The target is a bacterial protein containing a DUF3168 domain, and the binder is a helical miniprotein of 93 residues.

Target sequence: MIIDTKELLGKIQSLIQSISSPLLEPLKRAKILAEAPLQEPKAMVLQCSILPPTVESEVSKIAILRCQLSAEGSKVSDNQLFLLLEGFAELLCSENTDLGTEVYSITEAGGSPGMVDEKGRNIRVKDFYIRYMI

Starting binder sequence: MSLQEIQLKFGIYLYEVLLELQDDIPEEYREEVRRIAERAIRGEISIDEAVRRWREVVERIEGMPPRIRRVALRMLERIRREYEEAVKEALSQ

The site on the target is mostly strand and loop. It takes in Glu56 to Ser60, much of the stretch from Leu92 to Ile106, and Met133 and Ile134, mixing acidic side chains with nonpolar ones. The binder faces it with its first and fourth helices.

All structures and binding effects described here are computed, and none is measured. Each variant is compared with its parent, the best design up to that point. Mutations are always in the binder.

What happens when Arg67, in the fourth helix, is changed to Glu?

Prediction: The variant is far inferior by the score and is discarded. In the parent, Arg67 hydrogen bonds to the backbone of target Ser94 and Thr97 and lies against Glu95, Val103, Tyr104 and Ile106. With Glu, no reliable bound arrangement emerges. A carboxylate cannot donate hydrogen bonds as arginine does, and it is probably repelled by this acidic loop.

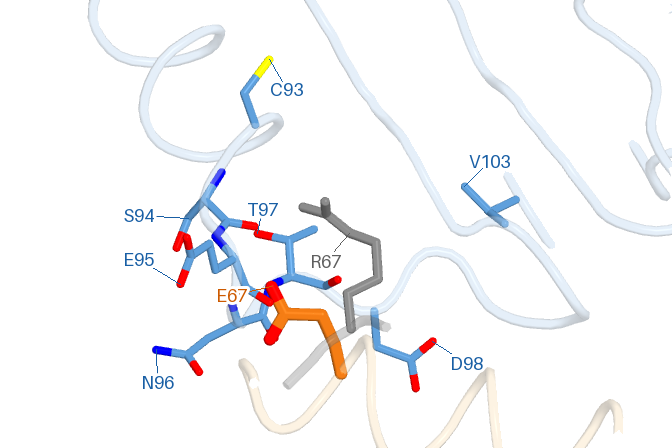
Arg67 to Glu, overlaid on the parent's pose near target Ser94, Glu95 and Thr97, with the old side chain gray, the new one orange and target residues blue. In every panel, a dashed line is a polar contact in that particular model; the discussion ignores those that don't recur across predictions.

How does the binder fare with Arg67 to Leu and Arg74 to Gln, both in the fourth helix?

Prediction: The pair is computed to be strongly unfavorable, and the parent stays. The binder's placement becomes uncertain. Leu cannot make the side-chain hydrogen bonds of Arg67, and neutral Gln cannot keep Arg74's salt bridge to target Asp98. Either loss could matter, and this variant does not separate them.

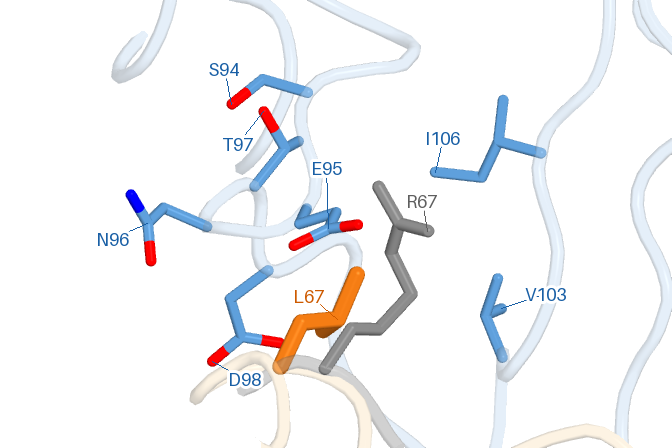
Arg67 to Leu, overlaid on the parent's pose beside target Ser94, Glu95, Thr97 and Ile106.

What does Arg70 to His do, one helical turn from position 67?

Prediction: This variant is inferior by the score and is dropped. Arg70 forms a salt bridge with target Asp98 and a hydrogen bond to the Thr97 backbone. Histidine is shorter and mostly neutral, so it may serve neither partner well, though the variant's pose is too uncertain to tell.

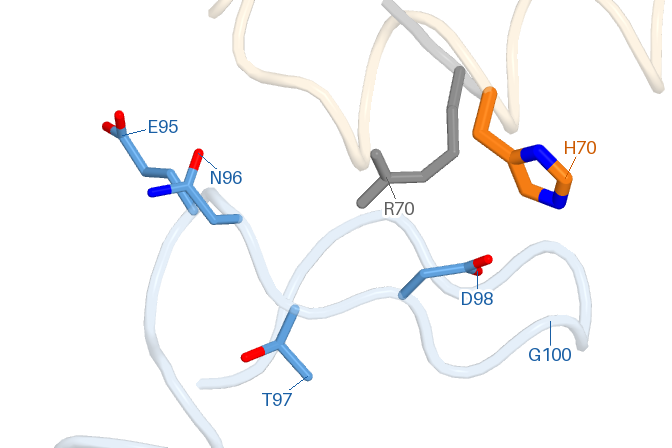
Arg70 to His near target Thr97 and Asp98.

What follows from Pro65 to Arg, in the loop before the fourth helix?

Prediction: The mutation is computed to be favorable, and the variant becomes the parent. Pro65 simply rests against target Glu95. Arg keeps that contact and adds a salt bridge, while binder Arg67 gains its own salt bridge and a backbone hydrogen bond to the same glutamate. Better charge pairing around Glu95 is a likely reason for the gain.

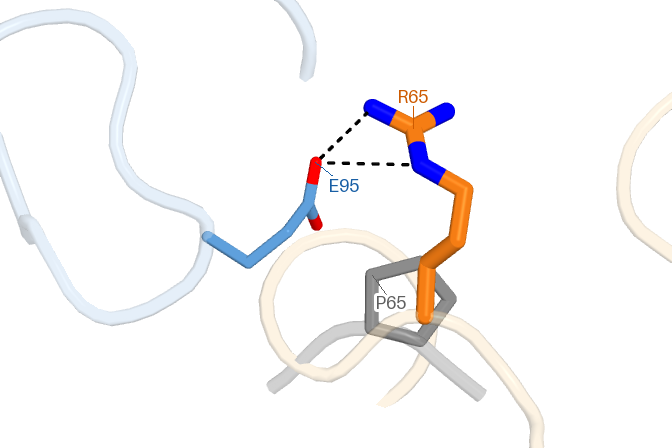
Pro65 to Arg beside target Glu95.

In the first helix, what comes of Gly11 to Ala together with Glu20 to Gln?

Prediction: The double variant is superior by the score, and both mutations are kept. Glu20 sits close to the like charge of target Glu56. Gln removes that repulsion while retaining hydrogen bonds to Ser57 and Tyr104, although the one to Ser60 goes. Position 11 has no lasting contact with the target, but alanine generally stabilizes a helix better than glycine. Either mutation may contribute.

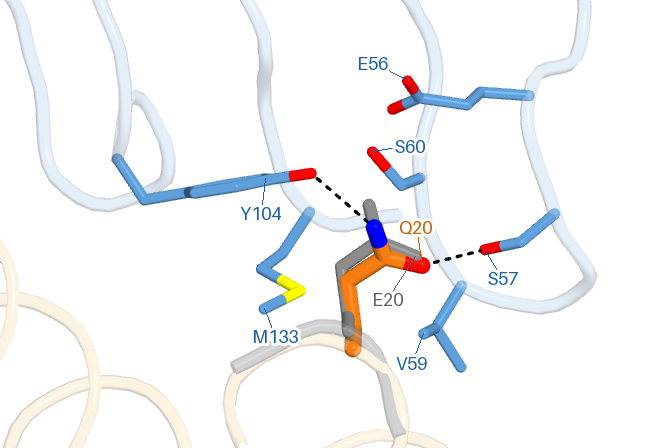
Glu20 to Gln among target Glu56, Ser57, Ser60 and Tyr104.

What is the effect of Tyr13 to Met, also in the first helix?

Prediction: By the score this variant is far inferior, so Tyr13 stays. The tyrosine leans on target Val59 and, in this parent, hydrogen bonds to the Ile134 backbone. With Met, the complex cannot be modelled with confidence. Methionine has neither the rigid ring nor the hydroxyl, and one or both may be needed to seat this helix.

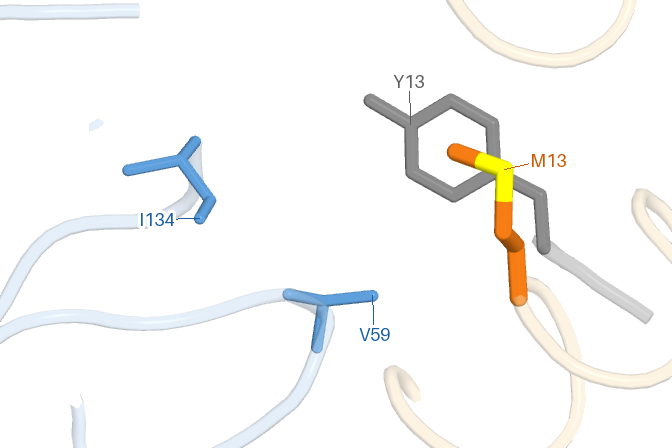
Tyr13 to Met near target Val59 and Ile134.

How does Glu16 to Leu, a turn further along that helix, compare with the parent?

Prediction: Leu16 is computed to be favorable and is carried forward. Both side chains touch target Glu58 and Val59, so the partners are unchanged. Leucine plausibly offers Val59 a better nonpolar surface while removing a negative charge from beside Glu58.

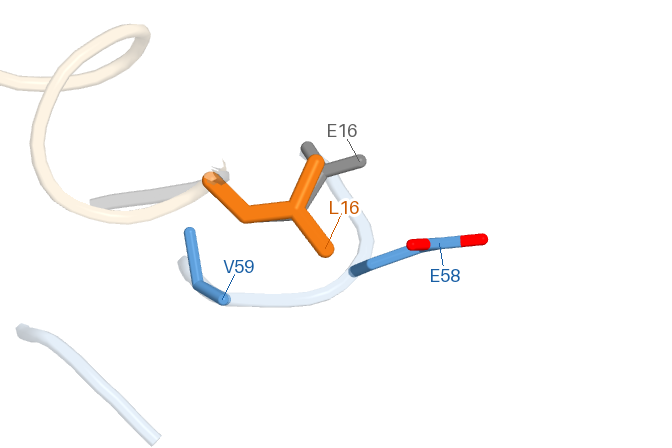
Glu16 to Leu next to target Glu58 and Val59.

What results from Val71 to Ile, in the fourth helix?

Prediction: The variant comes out inferior by the score and is set aside. Val71 fits against target Glu102 and Tyr104, and Ile reaches Val103 as well. The contacts alone do not explain the decline, though the extra methylene may crowd a snug spot. Touching more of the target need not be an improvement.

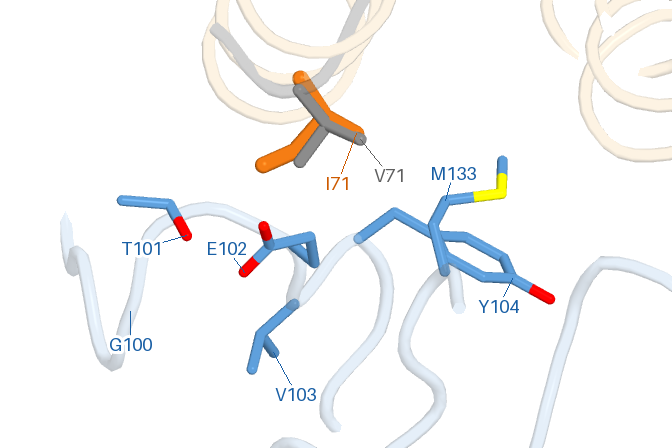
Val71 to Ile against target Glu102, Val103 and Tyr104.

What if Gln20 to Arg is combined with Arg65 to Pro, which restores the original loop residue?

Prediction: The combination is computed to be highly unfavorable, and neither mutation is kept. Arg20 still touches target Val59, Ser60, Tyr104 and Met133, but lacks the hydrogen bonds of Gln to Ser57 and Tyr104. Pro65 only grazes Glu95, and both its position and binder Arg67 lose their salt bridges to it. Arg67 also loses a hydrogen bond to the target Leu92 backbone. Pro was already the poorer choice at 65, so the cost of Arg20 itself is unclear.

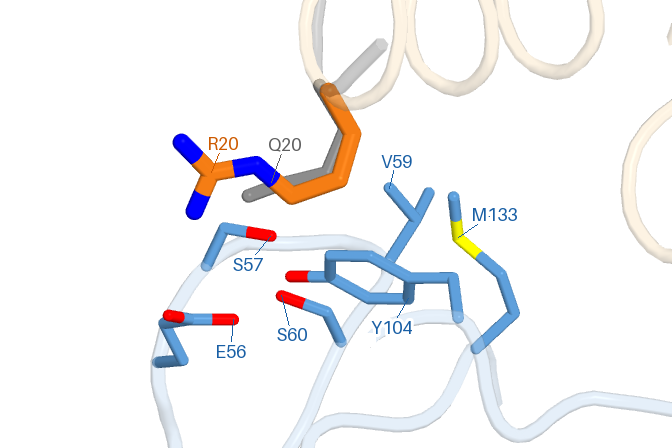
Gln20 to Arg near target Glu56, Ser57 and Tyr104.

How does the same loop respond to Arg65 to Trp?

Prediction: Trp65 is inferior by the score, leaving Arg in place. The ring lies against target Glu95 but cannot form a salt bridge, and binder Arg67 loses its links to the Glu95 side chain and the Leu92 backbone. New contacts appear, including hydrogen bonds from Arg67 to the target Tyr104 backbone and from Arg70 to the Asn96 backbone, yet they apparently do not compensate. Charge seems more useful here than bulk.

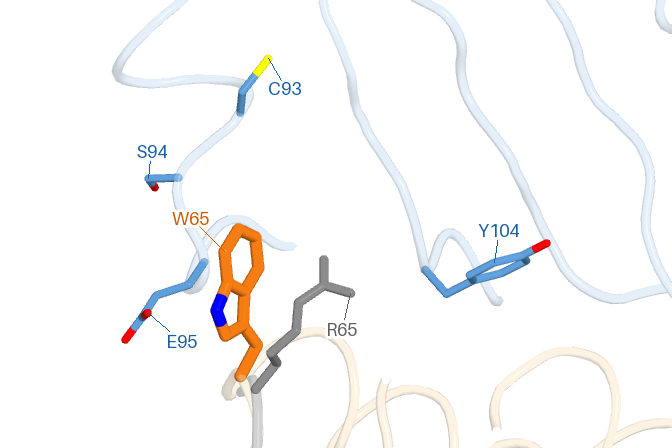
Arg65 to Trp beside target Glu95.

What happens with Pro66 to Arg and Arg78 to Ile, at the start of the fourth helix and further along it?

Prediction: This pair is far inferior by the score and is rejected. Ile78 hardly reaches target Glu102, whereas Arg78 forms a salt bridge with it, hydrogen bonds to the Ile134 backbone and touches Met1. Arg66 trades proline's contact with Glu95 for a backbone hydrogen bond, while binder Arg67 loses bonds to Glu95 and Leu92. Despite a few gains elsewhere, polar anchors are lost at both places, and the blame cannot be assigned to one mutation.

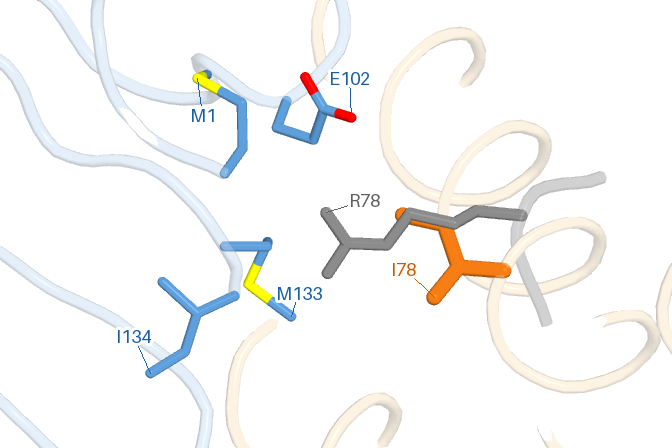
Arg78 to Ile near target Glu102 and Ile134.

What does Trp54 to Tyr, in the third helix, do to the design?

Prediction: The change is computed to be favorable, and this variant is the new parent. Neither residue makes a steady contact with the target. Elsewhere, binder Val17 gains contact with target Val59 and Met133, while the salt bridges from Arg65 to Glu95 and from Arg70 to Asp98 disappear. These mixed changes do not clearly explain the result. A smaller ring may let the helices settle differently.

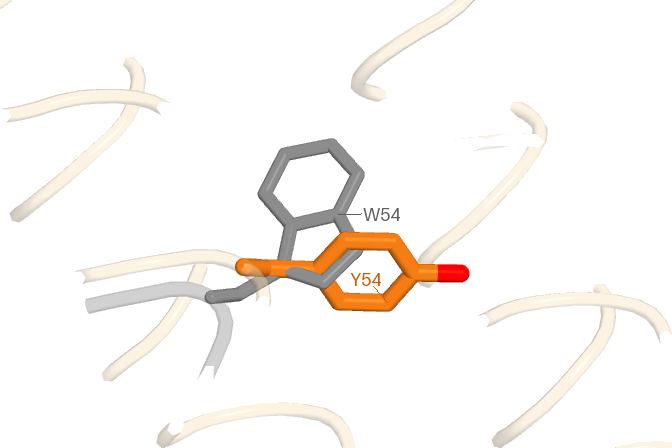
Trp54 to Tyr, with no target residue near enough to be drawn.

How does the design respond to Tyr29 to Asp in the second helix plus Arg74 to His in the fourth?

Prediction: The variant is superior by the score, so both mutations go forward. His74 gives up arginine's salt bridge to target Asp98, keeps the contact with Thr101, and now touches and hydrogen bonds to Glu102. Binder Arg70 loses its hydrogen bond to the Thr97 backbone. Position 29 stays off the interface. The new Glu102 bond may help, but an indirect effect of Asp29 cannot be excluded.

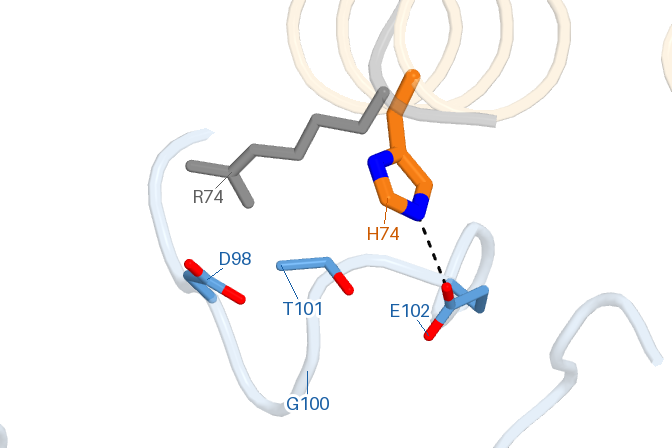
Arg74 to His near target Asp98, Thr101 and Glu102.

What is the outcome of Ile68 to Tyr, in the fourth helix?

Prediction: The variant is about level by the score, and the parent is retained. Ile68 rests on target Tyr104, and the tyrosine does too while extending to Ser105. The position seems to have room for a ring without gaining from it.

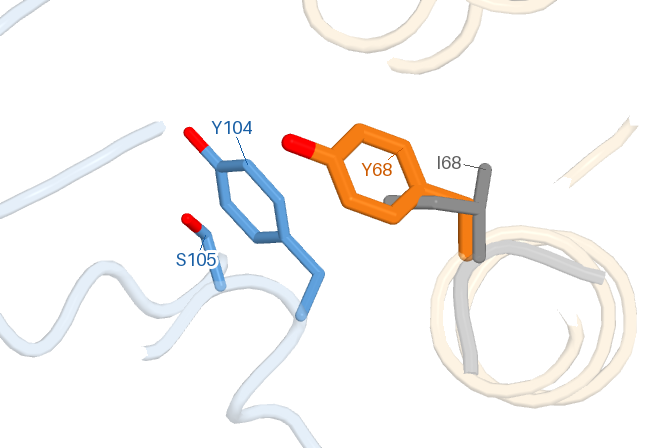
Ile68 to Tyr beside target Tyr104 and Ser105.

And what of Leu21 to Met, in the first helix?

Prediction: This mutation is computed to be roughly neutral and is not adopted. Both residues cover target Tyr104 and Met133, and a backbone hydrogen bond gained between binder Arg67 and target Glu95 brings no clear benefit. Two nonpolar side chains of similar size appear to do the same job.

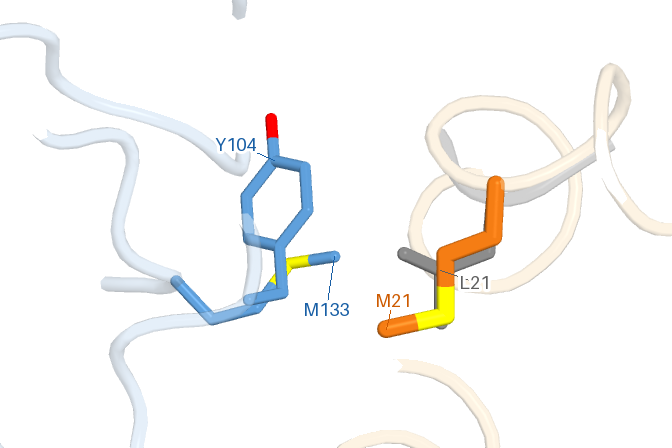
Leu21 to Met against target Tyr104 and Met133.

What does Val71 to Arg do in the fourth helix?

Prediction: It is computed to be strongly unfavorable, and Val71 stays. Valine sits against target Glu102 and Tyr104, whereas the Arg variant has no dependable pose. A nearby acid does not guarantee that a positive charge will help. Together with the Ile result, this suggests a space too tight for larger side chains.

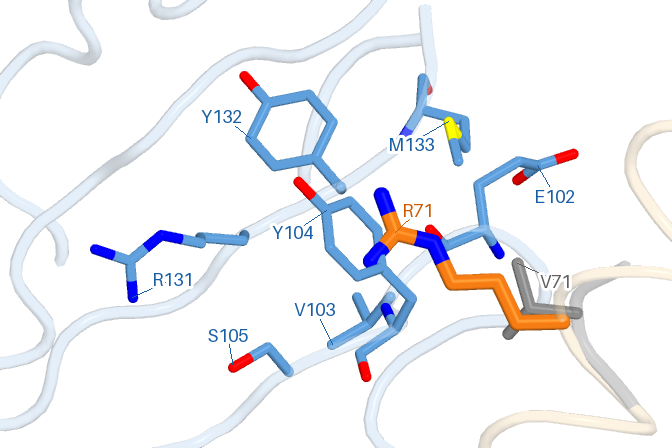
Val71 to Arg, overlaid on the parent's pose near target Glu102 and Tyr104.

The best design overall carries Gly11 to Ala, Glu16 to Leu, Glu20 to Gln, Tyr29 to Asp, Trp54 to Tyr, Pro65 to Arg and Arg74 to His. It is far superior to the start by the score, and its interface is predicted with confidence.

Final binder sequence: MSLQEIQLKFAIYLYLVLLQLQDDIPEEDREEVRRIAERAIRGEISIDEAVRRYREVVERIEGMRPRIRRVALHMLERIRREYEEAVKEALSQ

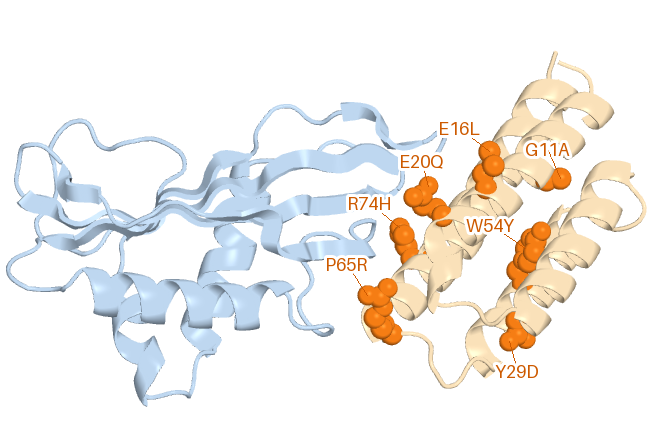
The final complex, with the target pale blue, the binder pale orange and the side chains that differ from the start as orange spheres.

The predictions favor a binder that covers the target's Val59, Tyr104 and Met133 with nonpolar side chains and meets the surrounding acids and backbone with hydrogen-bond donors. In the first helix, that means Tyr13 reaching Val59 and the Ile134 backbone, Leu16 and Val17 on Val59, and Leu or Met at 21. Neutral Gln20, which bonds to Ser57 and Tyr104, is also favored, though it arrives only alongside Ala11.

In and just before the fourth helix, the predictions favor arginine at 65, 67 and 70, facing the target loop around Glu95 and Asp98, even though not every salt bridge persists. Arg67 appears to be a central anchor. Position 71 is best as a small valine, while 68 accepts Ile or Tyr. His74 and Arg78 engage target Glu102, with support that comes only from paired mutations.

The computed results argue against placing acids beside the target's acids, stripping away the anchoring arginines or Tyr13, and enlarging position 71.